# Substitutions in a minibinder against an MxaD family protein

The target was an MxaD family protein from Actinomycetes.

Target sequence: MTIVQLSKTTTLTAKADEVWSFVSDFGGYASWQPHIDAVEMQADGSRKVDFSRGDSVFDRIAAQDDAARSLTYELVPGQPGPMQHLAATFTVREAGDGSEVEYAIEADVPEEMQDGARVGIGADIDGALDGLNSKFGG

Starting binder: SKRRMTLFELLGAFLGIAFYMLREDVEETKGNIAVFYISEKALKNLRKDLKDEVDVEVLDEEINEFDDKKKYKVKIIQKEEAQ

Modelled complex:
Amino acid sequence: MTIVQLSKTTTLTAKADEVWSFVSDFGGYASWQPHIDAVEMQADGSRKVDFSRGDSVFDRIAAQDDAARSLTYELVPGQPGPMQHLAATFTVREAGDGSEVEYAIEADVPEEMQDGARVGIGADIDGALDGLNSKFGG
Amino acid sequence: SKRRMTLFELLGAFLGIAFYMLREDVEETKGNIAVFYISEKALKNLRKDLKDEVDVEVLDEEINEFDDKKKYKVKIIQKEEAQ
Repeated sequence: MTIVQLSKTTTLTAKADEVWSFVSDFGGYASWQPHIDAVEMQADGSRKVDFSRGDSVFDRIAAQDDAARSLTYELVPGQPGPMQHLAATFTVREAGDGSEVEYAIEADVPEEMQDGARVGIGADIDGALDGLNSKFGG
Repeated sequence: SKRRMTLFELLGAFLGIAFYMLREDVEETKGNIAVFYISEKALKNLRKDLKDEVDVEVLDEEINEFDDKKKYKVKIIQKEEAQ
């Protein structure tokens, strides 16, 4: 097992508070992330995410700091499928007249899979940031 | 790209986060073959969207006990590079 970590940043013309209200809406990601078909909020506050490519995962908020405009969420432990830990963090910052969003994903994967995992994580990050650029103009 | 992706890179690009559903029981006799379980939706999308890149053979079918849906043990073979 090894840690794969990747982050990317995009700049947006919208203000940080505007972008943060969108990103912090944990149940609303299907409306803007093109690789997500549906999100179903569970009774315990966790989320079922149905990806367009076929598989579903359950994740939950691990940490949220509205003052820092930071949200970290993680795969729910013990579900079938992923054998490794995964955590994702959105951070929204003021940048000039607009904003900057950083999206970072960290996953614990078998070492022989690390190159493929990096490609897959990169594709998920790209999809999310493309969604933000479509909503807010990058 | 000019450089051809390995099978695991291709699967990561296509499956994204679901790539983490690859099991430790992946058999790798050569870098162009992988065996693992996928959902019915993933199988359908692999056959549709990667038909020119991979051959997909179903080896077995089971019920996923978590959601009572089918999962398929598949052998995925990366096709030989054309020209």

All structures and changes in binding reported here were computed, not measured.

## Trial 1: S39Q and N64R

Binder Ser39 hydrogen-bonded to target Gly54 and Asp55, while binder Asn64 had no steady partner. Predicted affinity was essentially unchanged, and the starting design remained the reference. Gln39 rested against the same residues without hydrogen bonding, and Arg64 found no lasting contact.

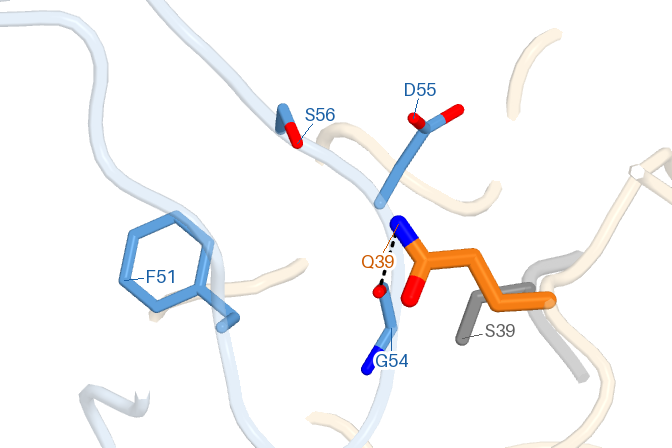
S39Q near target Gly54 and Asp55 (blue), with the old side chain (gray) overlaid on the new pose and side chain (orange). Each close-up shows one of several predicted models, with close polar atoms joined by dashes; a bond that most other predictions lack is treated as absent in the text.

## Trial 2: I17K and K69E

Binder Ile17 lay against target Leu86 and Asp124, and binder Lys69 sat near target Lys48. Computed binding went up sharply, making this variant the reference. Lys17 added contact with target Phe51, and Glu69 formed a salt bridge with Lys48. Replacing repulsion with attraction was a plausible cause, although this trial alone could not separate the substitutions.

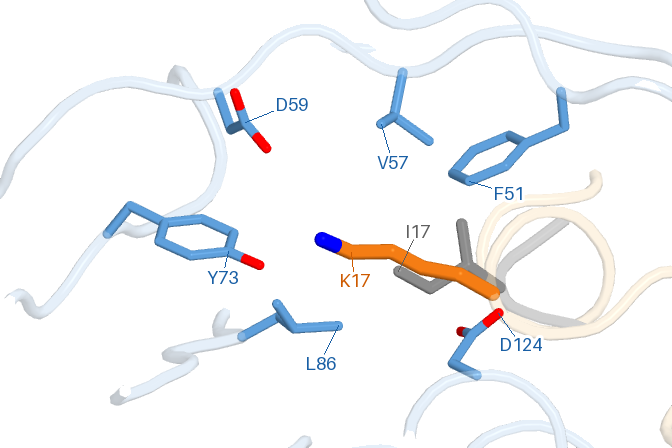
I17K among target Phe51, Leu86 and Asp124.

## Trial 3: E69R

This substitution reversed the charge of binder Glu69, the partner of target Lys48. The variant ranked far worse and was discarded. Arg69 paired with target Asp50 but put a positive charge beside Lys48 again, suggesting that Lys48 set the charge preference here.

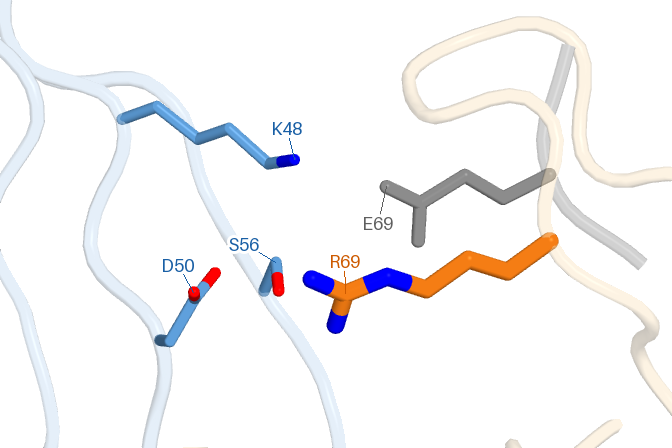
E69R beside target Lys48 and Asp50.

## Trial 4: Y20L and E24Y

Tyr20, in the binder's second helix, touched target Met83 and Ala117, while Glu24 in the following loop lay near target Glu112. The pair scored above the reference and was carried forward. Leu20 additionally reached target Val109 and Ile121. Tyr24 met target Pro82 and Met113 and hydrogen-bonded to Glu112. Fuller hydrophobic packing, relief of charge repulsion or both could explain the gain.

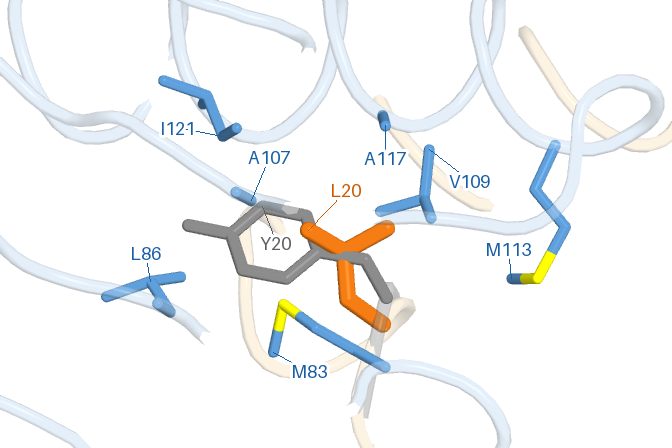
Y20L among target Met83, Val109, Ala117 and Ile121.

## Trial 5: R23H and N64I

Binder Arg23 grazed target Gly81 and Pro82, and binder Asn64 grazed target Pro80. The ranking hardly moved, so the reference stood. His23 stayed marginal, and Ile64 settled against Pro80, a contact that apparently added little.

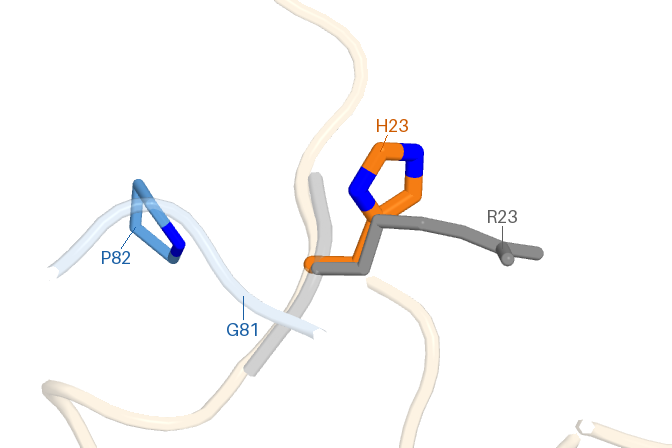
R23H near target Gly81 and Pro82.

## Trial 6: K17I

Binder Lys17 touched target Phe51, hydrogen-bonded to Tyr103 and formed a salt bridge with Asp124. With isoleucine restored, predicted affinity was higher, and this became the reference. Ile17 nestled among target Phe51, Leu86, Ile105, Ile121 and Asp124. In this largely nonpolar pocket, lysine's polar bonds probably did not repay the cost of burying its charge. The result also pointed to K69E as the source of the gain in trial 2.

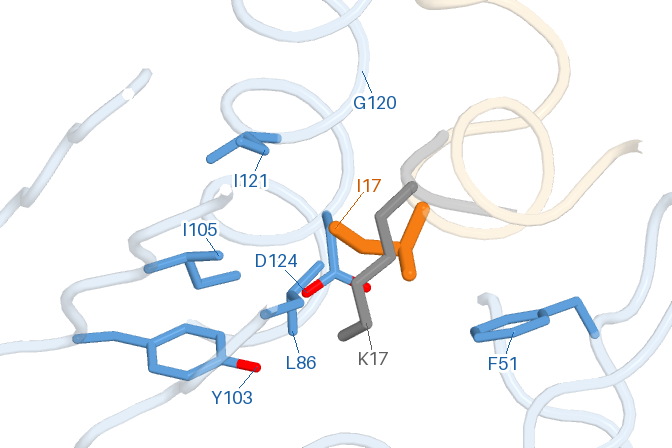
K17I among target Phe51, Leu86, Tyr103, Ile105, Ile121 and Asp124.

## Trial 7: E9D and F66Y

Binder Glu9 touched target Val119 and the like-charged Asp115, while binder Phe66 lay against target Phe58 and the Gly78–Pro80 loop. The combination was predicted to be harmful and was dropped. Asp9 traded Asp115 for a hydrogen bond to the backbone of target Gly116, and Tyr66 kept the ring's partners. These contacts did not explain the decline.

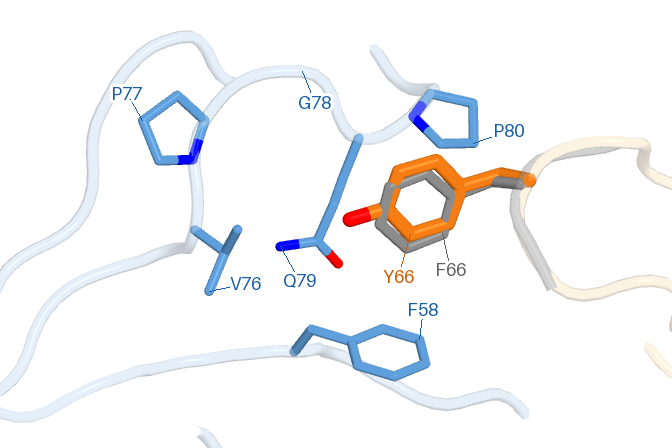
F66Y beside target Phe58, Gly78, Gln79 and Pro80.

## Trial 8: G12W and D67I

Binder Gly12 lightly touched the target helix at Gly116, Val119 and Gly120, and binder Asp67 contacted target Phe58. Computed binding went down steeply, and neither substitution was kept. Ile67 retained Phe58. Trp12 pressed against target Gly116 and Ala117, while binder Glu9 and Phe19 lost contacts along that helix. The bulky ring may have wedged the helices apart, though its effect was not isolated.

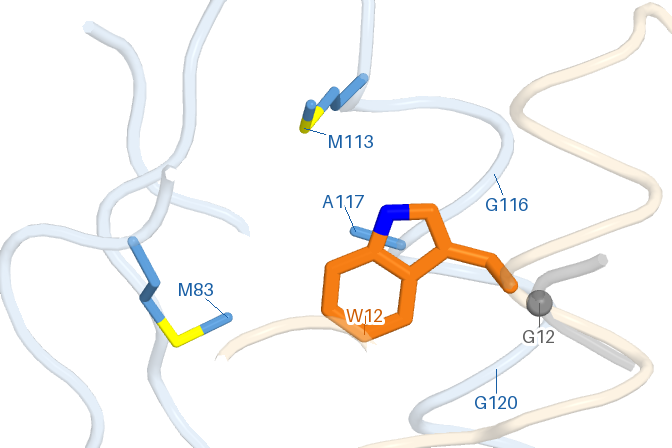
G12W facing target Gly116, Ala117 and Gly120.

## Trial 9: N64D

Binder Asn64 only skimmed target Pro80. Aspartate was predicted to be harmless but was not adopted. Its contact was equally faint, consistent with a peripheral position.

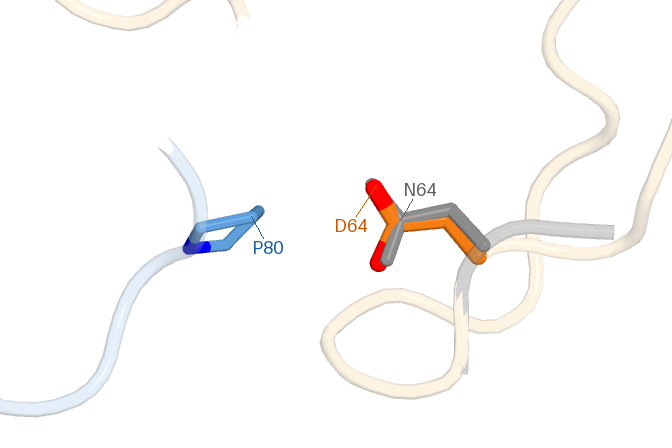
N64D near target Pro80.

## Trial 10: S39T and F66L

Binder Ser39 hydrogen-bonded to target Asp55, and binder Phe66 rested on target Phe58 and Gly78–Pro80. The variant scored below the reference and was set aside. Thr39 made only glancing contact, Leu66 had no steady partner, and binder Glu69 lost its salt bridge to target Lys48. Either substitution could have loosened this side of the interface.

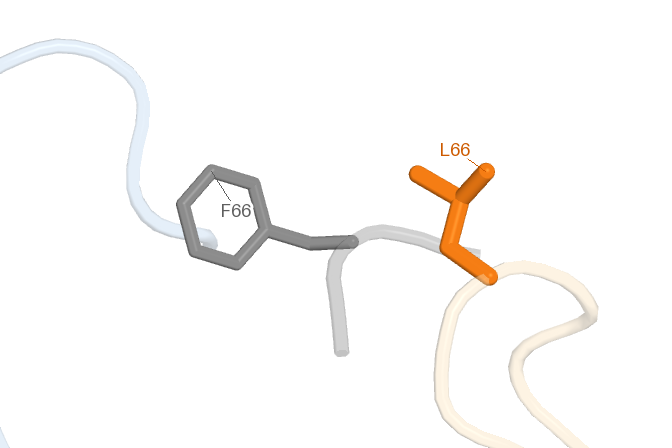
F66L with the old binder overlaid on the new pose and no target residue near enough to draw.

## Trial 11: R23K

Binder Arg23 was just within reach of target Gly81. Lysine ranked about level with it, leaving the reference in place. Lys23 merely brushed target Pro80 and Gly81, so this side chain probably contributed little.

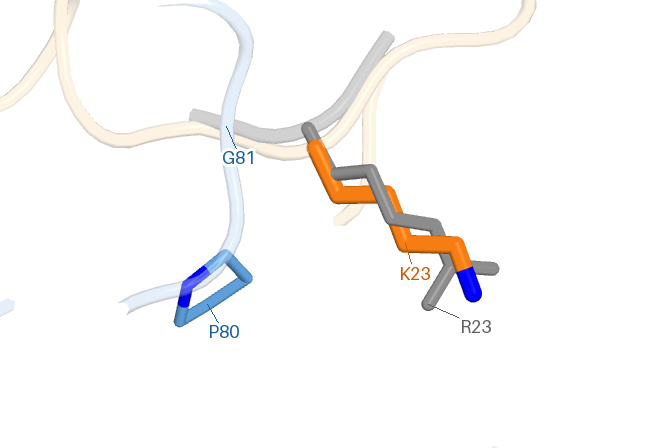
R23K near target Pro80 and Gly81.

## Trial 12: S39T

Binder Ser39, which bonded to target Asp55 through both backbone and side chain, was now replaced alone. Predicted affinity was lower, and serine stayed. Thr39 kept the backbone bond but lost those of the hydroxyl. Since glutamine had been tolerated without such bonds in trial 1, threonine's branching close to the backbone may also have fitted poorly.

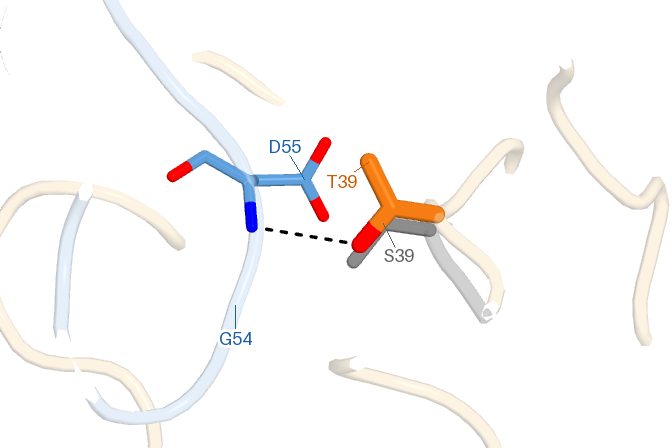
S39T beside target Gly54 and Asp55.

## Trial 13: A13H and L15E

Binder Ala13 grazed target Arg53, Val119, Gly120 and Ala123, and binder Leu15 also grazed Arg53. This pair ranked worse and was not retained. His13 scarcely reached Val119, Glu15 lay near target Asp55, and binder Tyr24 lost its hydrogen bond to target Glu112. Repulsion at position 15 or added bulk at 13 could have been responsible.

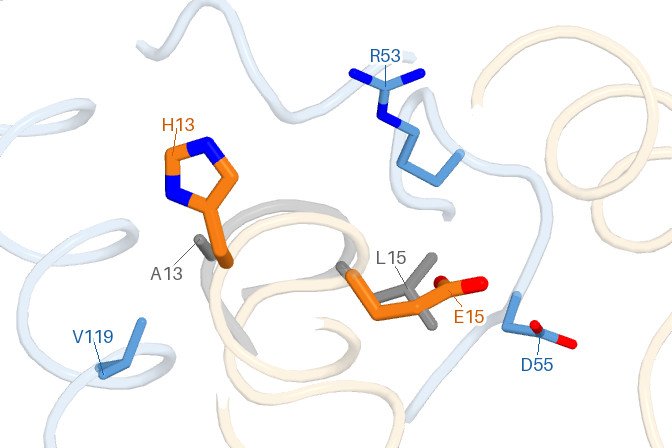
A13H and L15E near target Arg53, Asp55 and Val119.

## Trial 14: A13E and L15I

Binder Ala13 and Leu15, both in light contact with target Arg53, received different replacements. Computed binding went down, so the reference held. Glu13 leaned on target Val119, Ile15 had no stable contact, and binder Phe14 lost its backbone hydrogen bond to Arg53. Its altered neighbours may have shifted this end of the helix.

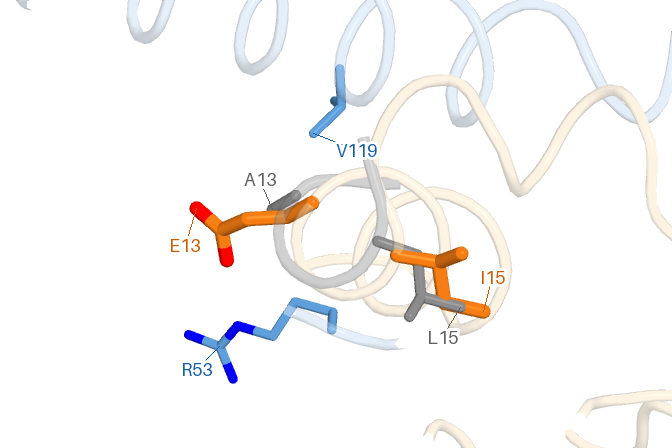
A13E and L15I near target Arg53 and Val119.

## Trial 15: L20I

Binder Leu20 sat among target Met83, Val109, Ala117 and Ile121. The substitution made no appreciable difference to predicted affinity, and leucine was kept. Ile20 reached the same residues, suggesting that the pocket accepted either aliphatic shape.

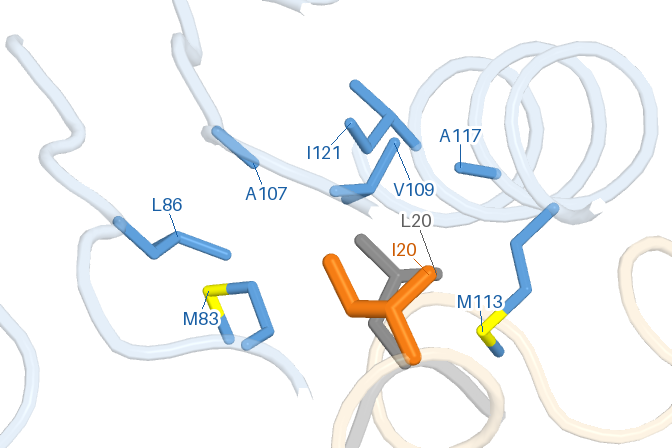
L20I among target Met83, Val109, Ala117 and Ile121.

## Trial 16: I38K

Binder Ile38 made only faint contact with target Asp55. Lysine was predicted to be harmful and was rejected. Lys38 formed a salt bridge with Asp55, but binder Lys71 lost its own, and binder Ser39 lost part of its hydrogen bonding. The new charge seemed to compete for an already occupied partner.

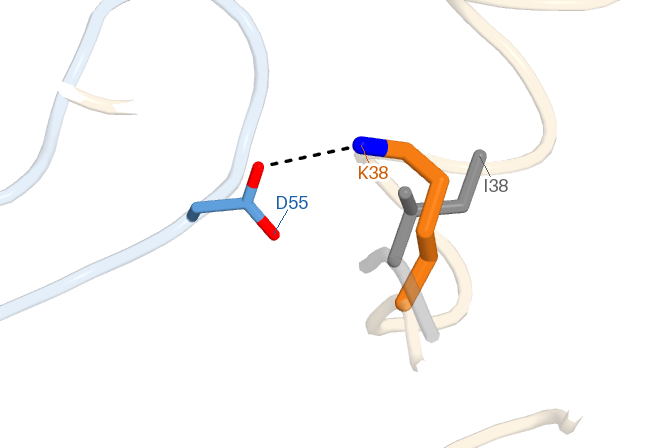
I38K beside target Asp55.

## Trial 17: L22K and Y24K

Binder Leu22 touched target Asp55, while binder Tyr24 engaged target Pro82, Glu112 and Met113. The double substitution scored below the reference, which was retained. Lys22 and Lys24 formed salt bridges with Asp55 and Glu112, respectively, but the Pro82 contact disappeared, and binder Ile17 and Ala18 lost some packing. The new ion pairs probably could not offset those nonpolar losses.

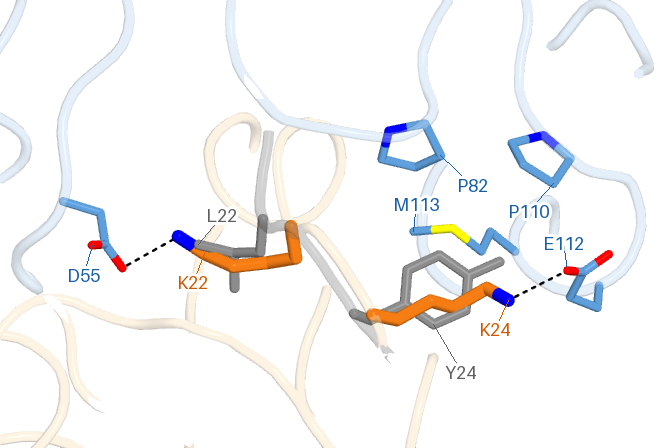
Y24K and L22K near target Asp55, Pro82, Glu112 and Met113.

## Trial 18: A13F and L22S

Binder Ala13 sat lightly against target Arg53 and the helix around Val119, and binder Leu22 rested on target Asp55. Predicted affinity was lower, and both substitutions were dropped. Phe13 contacted Val119, Ser22 hardly reached the target, and binder Ile17 and Ala18 lost target Ile105 and Phe51, respectively. Either change may have unsettled the binder's second helix.

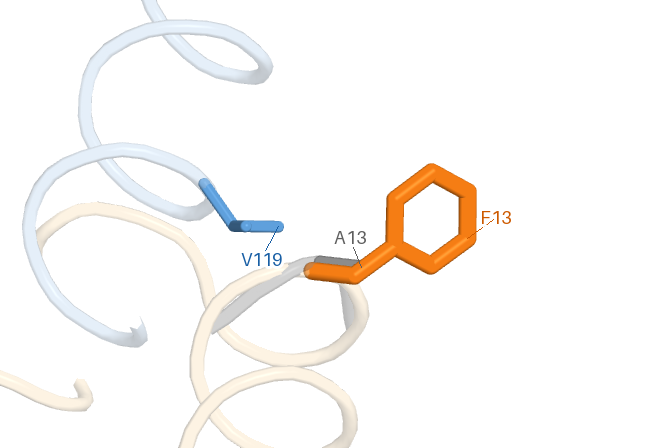
A13F beside target Val119.

## Trial 19: F14Y

Binder Phe14 lay against target Arg53 and hydrogen-bonded to it through the backbone. Computed binding held steady, and the reference was unchanged. Tyr14 preserved both interactions, its hydroxyl apparently adding little.

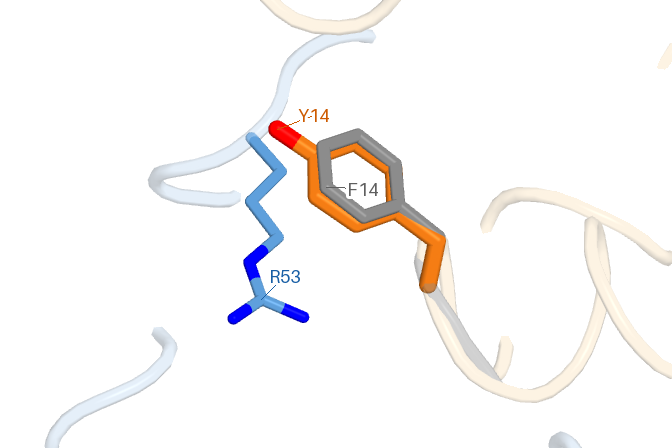
F14Y beside target Arg53.

## The best design and what the predictions favored

The reference from trial 6 was the best overall. It carried Y20L, E24Y and K69E, ranked far better than the start and had a confidently predicted interface.

Final binder: SKRRMTLFELLGAFLGIAFLMLRYDVEETKGNIAVFYISEKALKNLRKDLKDEVDVEVLDEEINEFDDEKKYKVKIIQKEEAQ

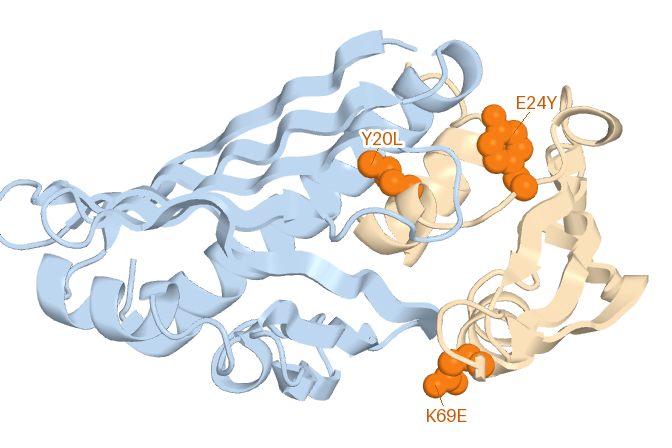
The final complex, with the target pale blue, the binder pale orange and side chains differing from the start as orange spheres.

The predictions favored a hydrophobic second helix on the binder: isoleucine at 17 against target Phe51, Leu86, Ile105 and Ile121, and leucine or isoleucine at 20 against target Met83 and Val109. Binder Ala18, Phe19 and Met21 extended this surface but were not varied. Around it, the preferred binder had an acid at 69 facing target Lys48 and serine at 39 bonding to target Asp55. Its Leu22, Tyr24 and Phe66, and its small residues at 12 and 13, were supported only by paired substitutions. Positions 23 and 64 were tolerant, and 14 accepted either phenylalanine or tyrosine.

The predictions argued against positive charge at binder position 69, lysine in the pocket at 17, threonine at 39 and a lysine at 38 competing for target Asp55. Less certainly, they also disfavored bulk at 12 and 13, and salt bridges gained at the expense of nonpolar packing.